# Redesigning a minibinder against an Undibacterium SGNH hydrolase

Target, an SGNH hydrolase from Undibacterium (possibly one domain of it): MKFSYWPELLAAPLYPLLAWQGRRTRAATPRLPEASDQPHGLWSHASRPVDNLRVLGIGESPVAGVGVANYQEAITAQMAKALADKLDTAVEWQALGQNGARLSWARQALPVFRHAQGHDSPAWDVILLAFGVNDTTSFCPANSYRAELQSLLDELQLMLKTTGLIVLAGVPPMQVFPALPAPLRQVLGMKAHALDQINREMAMSRARVLHLPFTANLQDARLMAEDGYHPSALGVSIWAEELAKTFLQNRQEK

Starting minibinder: DDEDEEFLEKVLEAAESGDEDSPYASPGVRTAASYVEEFRENGNDEIVRVLARVFRTVAKLAENPSPETEEKAEKLYEKLAKLLKKLEEEEEE

Structure prediction before any mutation:
């Protein structure tokens, strides 16, 4: 049984900053709401599509539409839109997200979601899994994150169509988030990287699981929402394009 | 140096006491305290010294923010991370 030194040793010196900065950050940072419209939809390029691709997005604030005006501008719908455009086909999408969610939330939420979908719910072509930021800020132990991710992936792979893929979105490089002050941003950046290495390792060890490391330049202010923490609509659009491209490239190889 | 280690001992005492007014009274700091004990038992004195310096420097930063103290804390965290990574690699091999 292996326990990482990182979370407690890196976090412990920060506690006076967390106490002090928690009060200041709360006062200075805009609180952005989740989207309030329908967390599902359909992108169509023809009046009579033959087959629909089906995209399920599961994740934290960006999947819940924080930082954008509605679910259609959020990451799940935008990935589905990018796929619809590239394949010239209809793509339906469903978002299952919550602001502040960690992997442990997804493990609890998924059975409820599946039950509500019913016995004959169609399988998915793409499952986007977008977590890590809240697991980072909560200093989730690496072994706990790994166990939660493994259990979640075991269930999600049962929900895939034969040719379907799970895409693990990379944990973003939190050291460059405008909202985070030094040295907190450096510590969270190291933790985020460690959790994202777990995502990479899990994808390498599993058939039909892909990892897309985060490559966008988050220092470009246009890619961040006004809170300097969540992606803007432009940031989401660029991120969705990369996710769709990665899926299509690996769909042929898998 | 001596002041850094003395400060670390005060932090560890605060974590054990459960003083709700202390920013260090938390389960996370108590867990870090057990790692400090392990480092000392295993002869990892440089990690303990750097960690003590990090604790004291970040406390100074929290009380009186300054670019100089911020840069010092950042460099100390980089050094601590390198030492922990080296130790982790040695234990895996």
């Amino acid at each position: 049984m292996k326990f990482s030194y990182w979370p407690e040793l890196l976090a412990a010196p920060l506690y006076p900053l967390l106490a002090w900065q928690g009060r200041r950050t709360r006062a200075a940072t805009p609180r952005l709401p989740e989207a309030s419209d329908q967390p599902h939809g359909l992108w169509s390029h023809a009046s009579r599509p033959v087959d629909n691709l089906r995209v399920l997005g599961i994740g934290e604030s960006p999947v819940a539409g924080v930082g954008v005006a509605n679910y259609q501008e959020a990451i799940t719908a935008q990935m589905a839109k990018a796929l619809a455009d590239k394949l010239d086909t209809a793509v339906e999408w469903q978002a299952l997200g919550q602001n502040g969610a960690r992997l442990s939330w997804a493990r609890q939420a998924l059975p409820v979601f599946r039950h509500a979908q019913g016995h004959d719910s169609p399988a998915w072509d793409v499952i986007l899994l977008a977590f890590g930021v809240n697991d980072t800020t909560s200093f989730c132990p690496a072994n706990s994150y790994r166990a939660e991710l493994q259990s979640l992936l075991d269930e999600l792979q049962l929900m895939l169509k034969t040719t379907g893929l799970i895409v693990l979105a990379g944990v973003p490089p939190m050291q460059v988030f405008p909202a985070l002050p030094a040295p907190l941003r450096q510590v969270l950046g190291m933790k985020a990287h460690a959790l994202d290495q777990i995502n990479r390792e899990m994808a390498m060890s599993r058939a039909r699981v892909l990892h897309l490391p985060f490559t966008a330049n988050l220092q470009d202010a246009r890619l961040m929402a006004e809170d300097g923490y969540h992606p803007s609509a432009l940031g989401v659009s660029i991120w969705a394009e990369e996710l769709a491209k990665t899926f299509l490239q690996n769909r042929q190889e898998k | 140096d001596d002041e850094d280690e003395e400060f670390l001992e005060k932090v560890l005492e605060a974590a054990e006491s459960g003083d709700e007014d202390s920013p260090y009274a938390s389960p996370g700091v108590r867990t870090a305290a057990s790692y400090v004990e392990e480092f000392r038992e295993n002869g990892n004195d440089e990690i303990v010294r750097v960690l003590a310096r990090v604790f004291r420097t970040v406390a100074k930063l929290a009380e009186n923010p300054s670019p100089e103290t911020e840069e010092k804390a950042e460099k100390l965290y980089e050094k601590l991370a390198k030492l922990l990574k080296k130790l982790e690699e040695e234990e895996e091999e």

Every structure and binding outcome here was computed, and none was measured by experiment.

## Tyr35Glu

The first candidate changed Tyr35, in the binder's second helix, which lay against target Tyr5 and Leu9. The predicted result was a loss in binding relative to the parent, the starting design. No reliable pose emerged. A short, charged glutamate was probably a poor cover for these largely nonpolar side chains, and the swap was dropped.

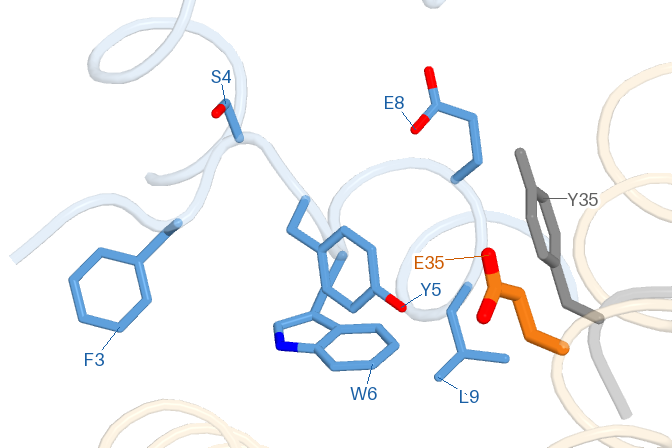
Tyr35Glu near target Tyr5 and Leu9, with the old side chain in gray, the new one in orange and target residues in blue. These views use one predicted model apiece and draw its polar contacts as dashes; the text goes by what most predictions agree on, which may be fewer bonds.

## Thr31Arg, Ala32Gly, Tyr35Lys and Glu74Leu

In the binder's second helix, Thr31 and Ala32 touched target Glu8, and Tyr35 touched Tyr5 and Leu9. Binder Glu74, in the fourth helix, hydrogen-bonded to target Gln186. With these swaps applied, predicted binding weakened. The complex could not be placed with confidence, and no single swap could be blamed. The parent stayed.

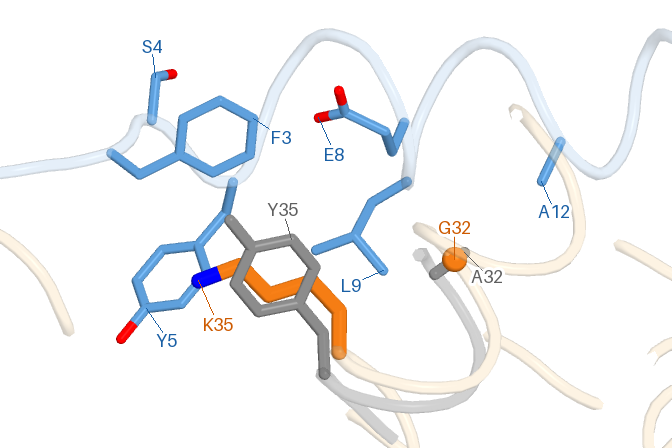
Tyr35Lys and Ala32Gly near target Tyr5, Glu8, Leu9 and Ala12, with the candidate laid onto the parent's pose.

## Tyr77Leu

Binder Tyr77, in the fourth helix, rested against target Leu10, Leu14, Pro183 and Val187 and hydrogen-bonded to the Leu10 backbone. For leucine, the model expected binding to fall. It found no dependable pose, and the tyrosine was kept. Leucine is hydrophobic but perhaps lacked the flat ring needed to span this patch.

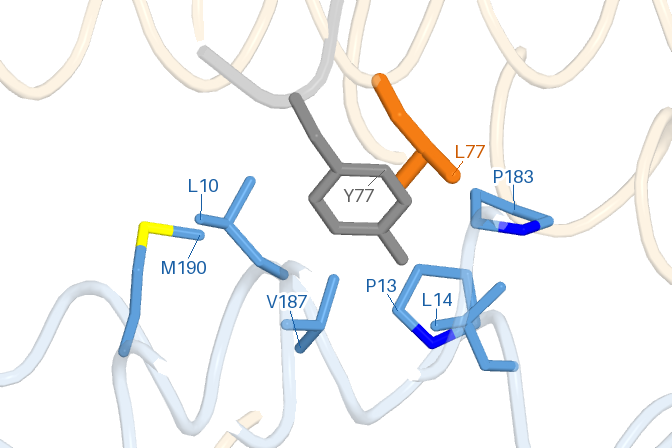
Tyr77Leu among target Leu10, Leu14, Pro183 and Val187.

## Leu51Phe, Phe55His, Glu74Lys and Glu92Lys

In the binder's third helix, Leu51 grazed target Leu9 and Pro13, while Phe55 covered Ala12 and Pro13. Binder Glu74 bonded to target Gln186, and binder Glu92, in the tail, brushed Lys2. Predicted binding came out below the parent's, and the set was discarded. The pose was too uncertain to interpret, though a more polar ring at position 55 may have contributed.

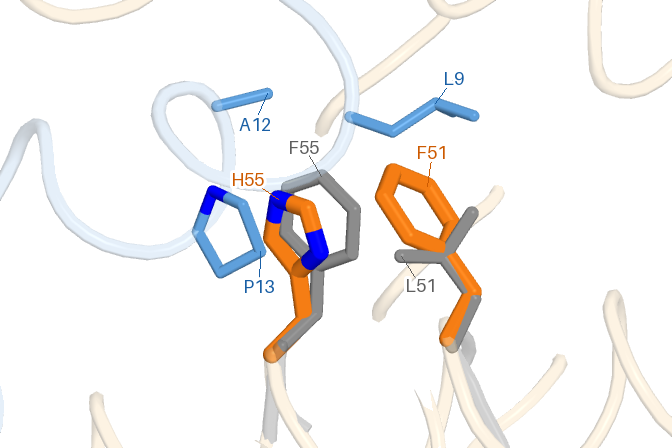
Phe55His and Leu51Phe near target Leu9, Ala12 and Pro13, with the candidate laid onto the parent's pose.

## Gly28Val

Binder Gly28, in the second helix, made only glancing contact with target Glu8 and Tyr15. With valine there, predicted binding strengthened greatly. Val28 nestled against target Glu8, Ala11, Tyr15 and Phe139, although binder Glu88 lost its hydrogen bond to Trp6. The branched side chain probably filled a hollow between a target helix and loop that glycine had left empty. This candidate became the parent.

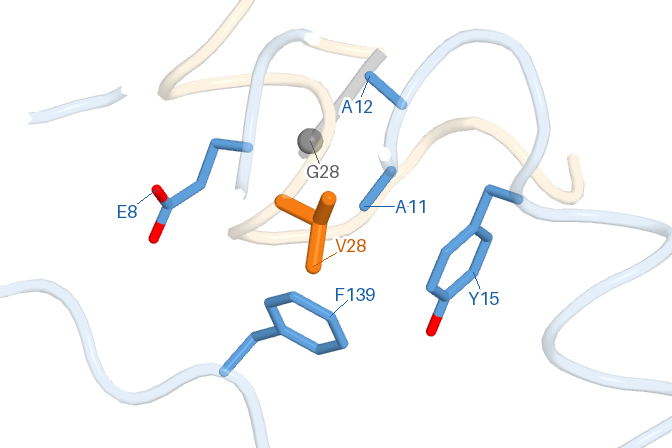
Gly28Val beside target Glu8, Ala11, Tyr15 and Phe139.

## Phe39Leu, Phe55Glu, Glu70Arg and Glu88Gln

Binder Phe39 touched target Phe3 and Leu9, binder Phe55 touched Ala12 and Pro13, and binder Glu88 touched Phe3 and Trp6. Glu70, in the binder's fourth helix, lay against target Trp20, hydrogen-bonded to Gln21 and formed a salt bridge with Arg24. The model expected binding to fall sharply.

Arg70 held no stable contact, Glu55 lost target Ala12, Gln88 lost Trp6, and Leu39 traded Phe3 for Met1. Placing a positive charge near target Arg24 was a plausible cause, but it was not tested alone. None of the swaps was kept.

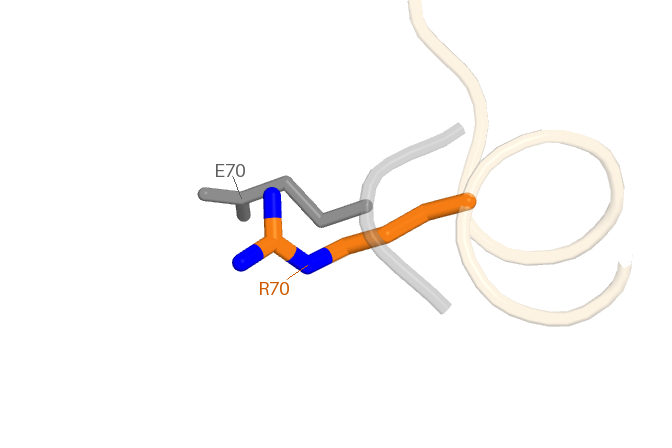
Glu70Arg, with the parent laid onto the new pose and no target residue close enough to draw.

## Ser26Gln

Binder Ser26, in the loop before the second helix, leaned on target Tyr15. The predicted result for glutamine was a gain over the parent. Gln26 kept that contact and added a hydrogen bond to Tyr15, while binder Glu74 lost its bond to Gln186. The longer side chain probably brought a polar group within reach of the tyrosine. This candidate became the parent.

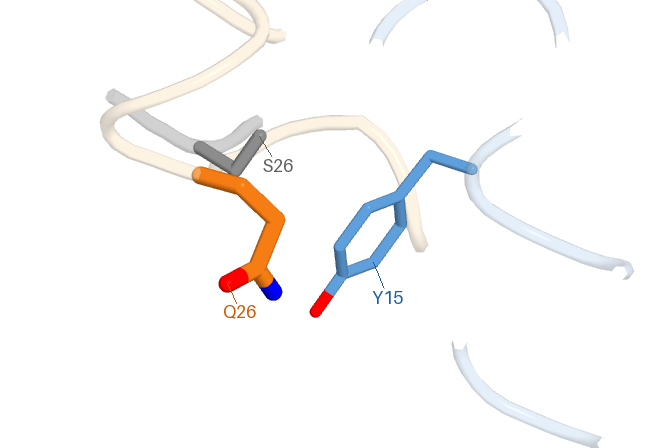
Ser26Gln next to target Tyr15.

## Tyr35Arg

In this parent, binder Tyr35 touched target Met1, Tyr5 and Leu9 and hydrogen-bonded to the Tyr5 backbone. With arginine in its place, predicted binding weakened. Arg35 still lay on Tyr5 and Leu9 but lacked the Met1 contact and the hydrogen bond, which may explain the cost. The tyrosine stayed.

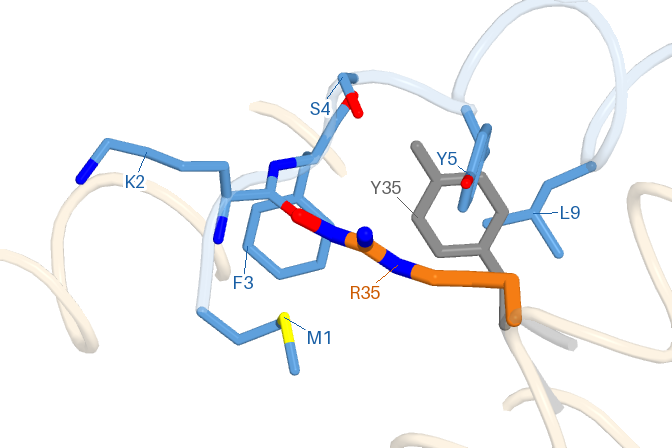
Tyr35Arg near target Met1, Tyr5 and Leu9.

## Tyr77His

Binder Tyr77 now touched target Leu10, Leu14, Pro183, Gln186 and Val187. For histidine, the model expected binding to hold. His77 reached the same residues. Together with the leucine result on an earlier parent, this suggested that a flat ring mattered more here than hydrophobicity alone. The parent was retained.

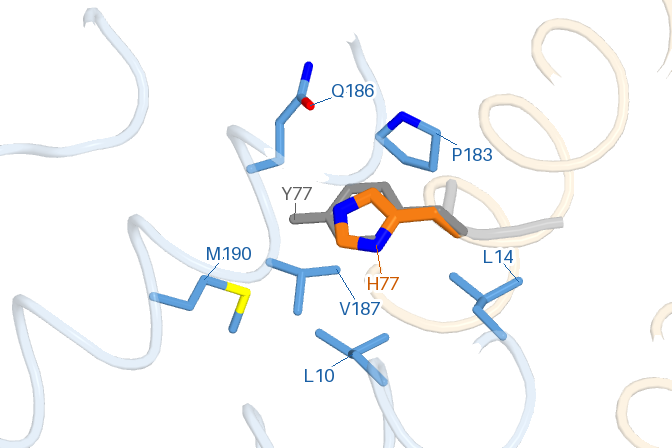
Tyr77His among target Leu10, Leu14, Pro183, Gln186 and Val187.

## Val28Gly

This swap restored glycine where binder Val28 sat against target Glu8, Ala11, Tyr15 and Phe139. The predicted result was a large loss relative to the parent, and the model no longer settled on a trustworthy pose. Even with Gln26 present, the interface appeared to depend on filling this space, so valine stayed.

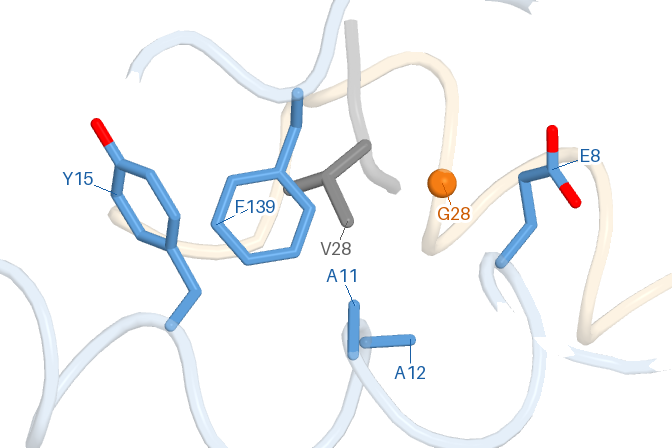
Val28Gly beside target Glu8, Ala11, Tyr15 and Phe139.

## Gln26Pro, Thr69Phe, Leu84Glu and Glu88Arg

Binder Gln26 hydrogen-bonded to target Tyr15, and binder Thr69 touched Leu17. In the binder's fourth helix, Leu84 covered target Trp6, Leu9 and Leu10, while Glu88 touched Phe3 and Trp6. With these swaps applied, predicted binding weakened greatly.

Pro26 lost the hydrogen bond, and Glu84 kept only target Trp6. Phe69 added Leu14, and Arg88 left Trp6 and bonded to His193. Setting a charge beside the target's leucines probably hurt, although the swaps could not be separated. The set was dropped.

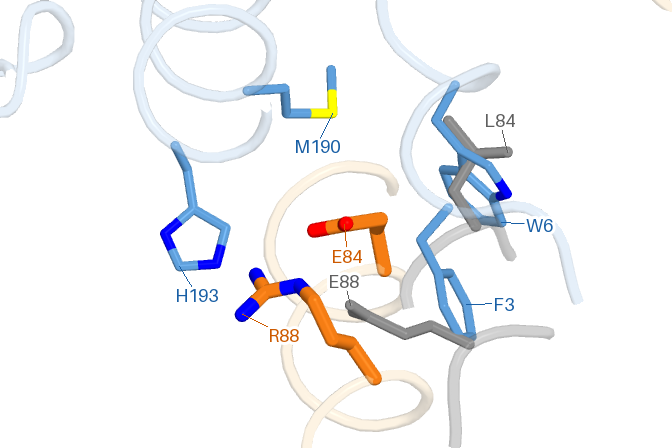
Leu84Glu and Glu88Arg near target Phe3, Trp6 and His193, with the parent laid onto the new pose.

## Ser66Asp

Binder Ser66, in the loop before the fourth helix, only skimmed target Trp20. For aspartate, the model expected binding to fall steeply. Asp66 made no lasting contact. Elsewhere, binder Gln26 lost its bond to target Tyr15 and binder Val28 left Phe139. These shifts did not clearly explain so large an effect, and serine was kept.

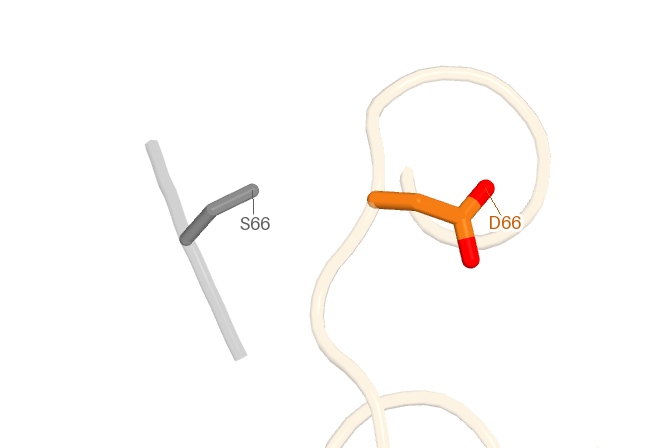
Ser66Asp, with the parent laid onto the new pose and no target residue close enough to draw.

## Thr31Arg, Val36Ile, Glu74Leu and Ala81Leu

In the binder's second helix, Thr31 touched target Glu8 and Val36 had no consistent contact. In its fourth, Glu74 touched target Pro183 and Ala81 grazed Trp6 and Leu10. The predicted result was a gain over the parent.

Arg31 formed a salt bridge with target Glu8, hydrogen-bonded to the Phe139 backbone and lay against Pro141. Leu74 covered target Ala182 and Pro183, Leu81 settled onto Trp6 and Leu10, and Ile36 just reached Leu9. Charge pairing and fuller nonpolar packing could both have helped, but no swap was isolated. All were carried into the new parent, including Thr31Arg and Glu74Leu, which had earlier been dropped in different company.

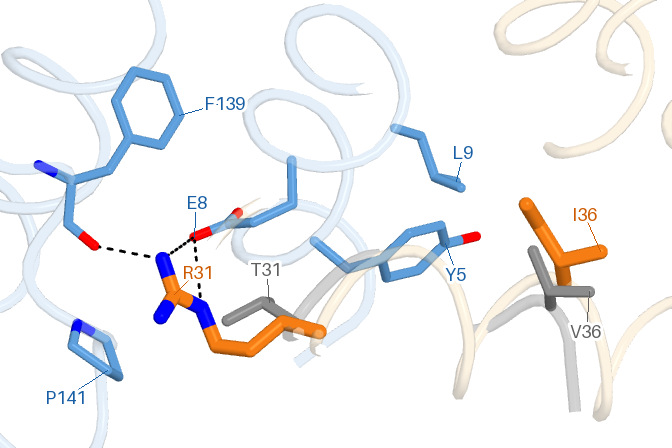
Thr31Arg and Val36Ile near target Glu8, Leu9, Phe139 and Pro141.

## Tyr35Arg with Arg31 present

Binder Tyr35 now touched only target Tyr5 and Leu9. With arginine substituted, predicted binding was essentially unchanged. Arg35 kept both contacts, presumably through the nonpolar stretch of its side chain. This parent's tyrosine had no Met1 contact or backbone bond to lose, which may be why the same swap had cost more before. It was not adopted.

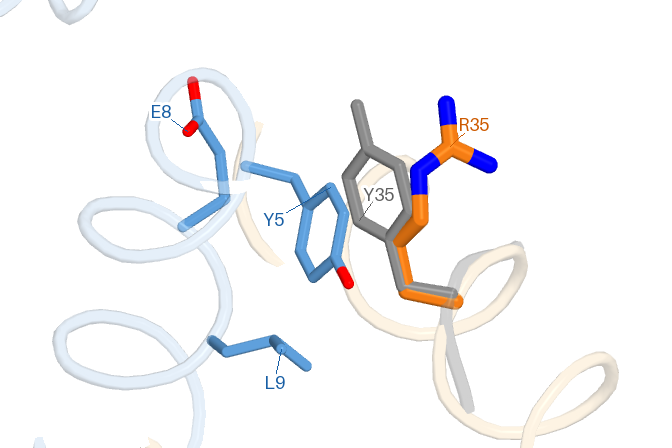
Tyr35Arg near target Tyr5, Glu8 and Leu9.

## Ala32Gly

Binder Ala32 sat in light contact with target Glu8, Leu9 and Ala12. For glycine, the model expected binding to hold. Gly32 brushed the same residues, suggesting that the methyl group added little. Binder Gln26 lost its bond to target Tyr15 with no evident net penalty. The parent stayed.

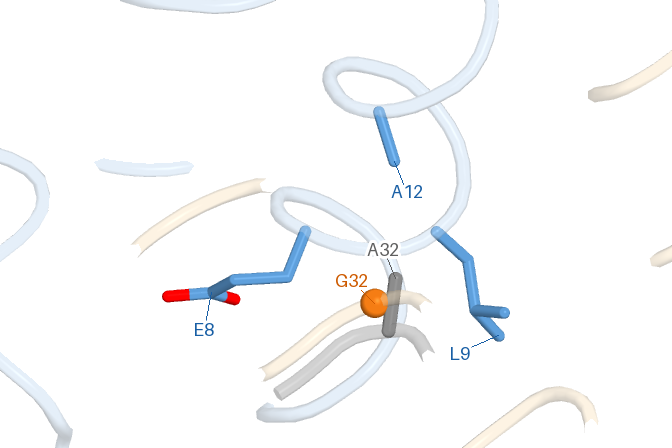
Ala32Gly near target Glu8, Leu9 and Ala12.

## Leu80Met

Binder Leu80, in the fourth helix, rested on target Leu10. The predicted result for methionine was parity with the parent. Met80 also reached target Pro13 and Leu14, but the wider contact brought no clear benefit, perhaps because other binder residues already covered them. Leucine was kept.

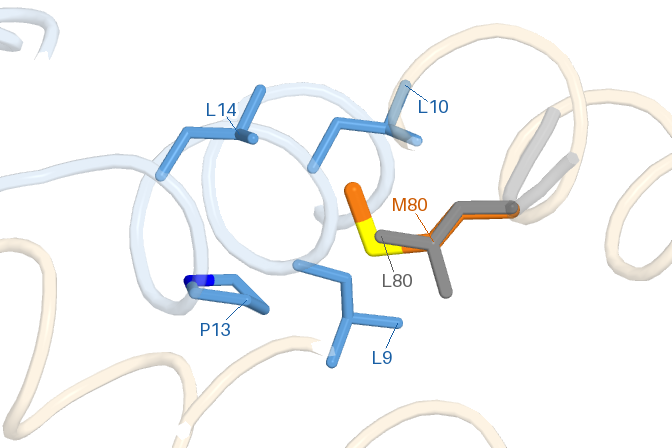
Leu80Met near target Leu10, Pro13 and Leu14.

## Phe55Glu

Binder Phe55, in the third helix, covered target Ala12 and Pro13. With glutamate there, predicted binding weakened. Glu55 kept only Pro13, and binder Tyr24 slipped off target Pro16. The small nonpolar patch probably suited a ring better than a carboxylate, for which it offered no partner. The swap was dropped.

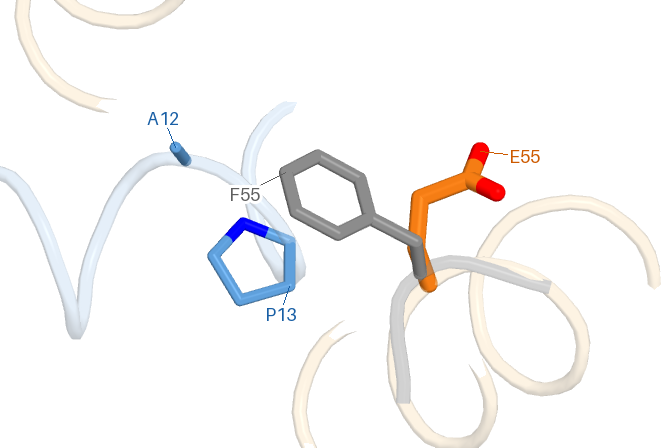
Phe55Glu beside target Ala12 and Pro13.

## The resulting design

The best design carried Ser26Gln, Gly28Val, Thr31Arg, Val36Ile, Glu74Leu and Ala81Leu. It was predicted to bind far better than the starting design, and its interface was modelled with confidence.

Final minibinder: DDEDEEFLEKVLEAAESGDEDSPYAQPVVRRAASYIEEFRENGNDEIVRVLARVFRTVAKLAENPSPETEEKALKLYEKLLKLLKKLEEEEEE

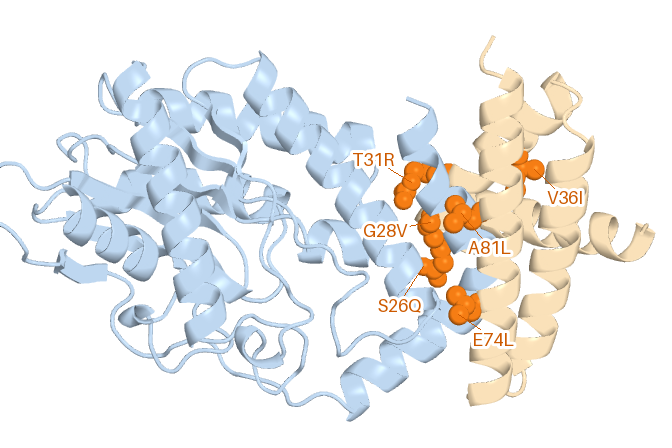
The final complex, with the target in pale blue, the binder in pale orange and side chains that differ from the start as orange spheres.

## What this target wants from a binder

The predictions favored broad nonpolar cover of the target's helical surface from Tyr5 to Trp20 and of the patch around Pro183. The clearest preference was for valine over glycine at binder position 28, between target Glu8, Tyr15 and Phe139. They also favored phenylalanine at 55 over target Ala12 and Pro13, and a ring, tyrosine or histidine, at 77 across Leu10, Leu14 and Pro183. Tyrosine was the dependable choice at 35, with arginine tolerated in one setting.

Among polar residues, the predictions favored glutamine at binder position 26, beside target Tyr15. The best model also paired binder Arg31 with target Glu8 and binder Glu70 with target Arg24, and placed leucines at 74, 81 and 84 on nonpolar surface. Those positions were changed only in groups, so their individual value remained uncertain.

The predictions disfavored glutamate at binder positions 35 and 55, leucine at 77 and, for unclear reasons, aspartate at 66. Arginine at 70 and glutamate at 84 appeared only in combinations predicted to bind far worse, and so also warranted caution.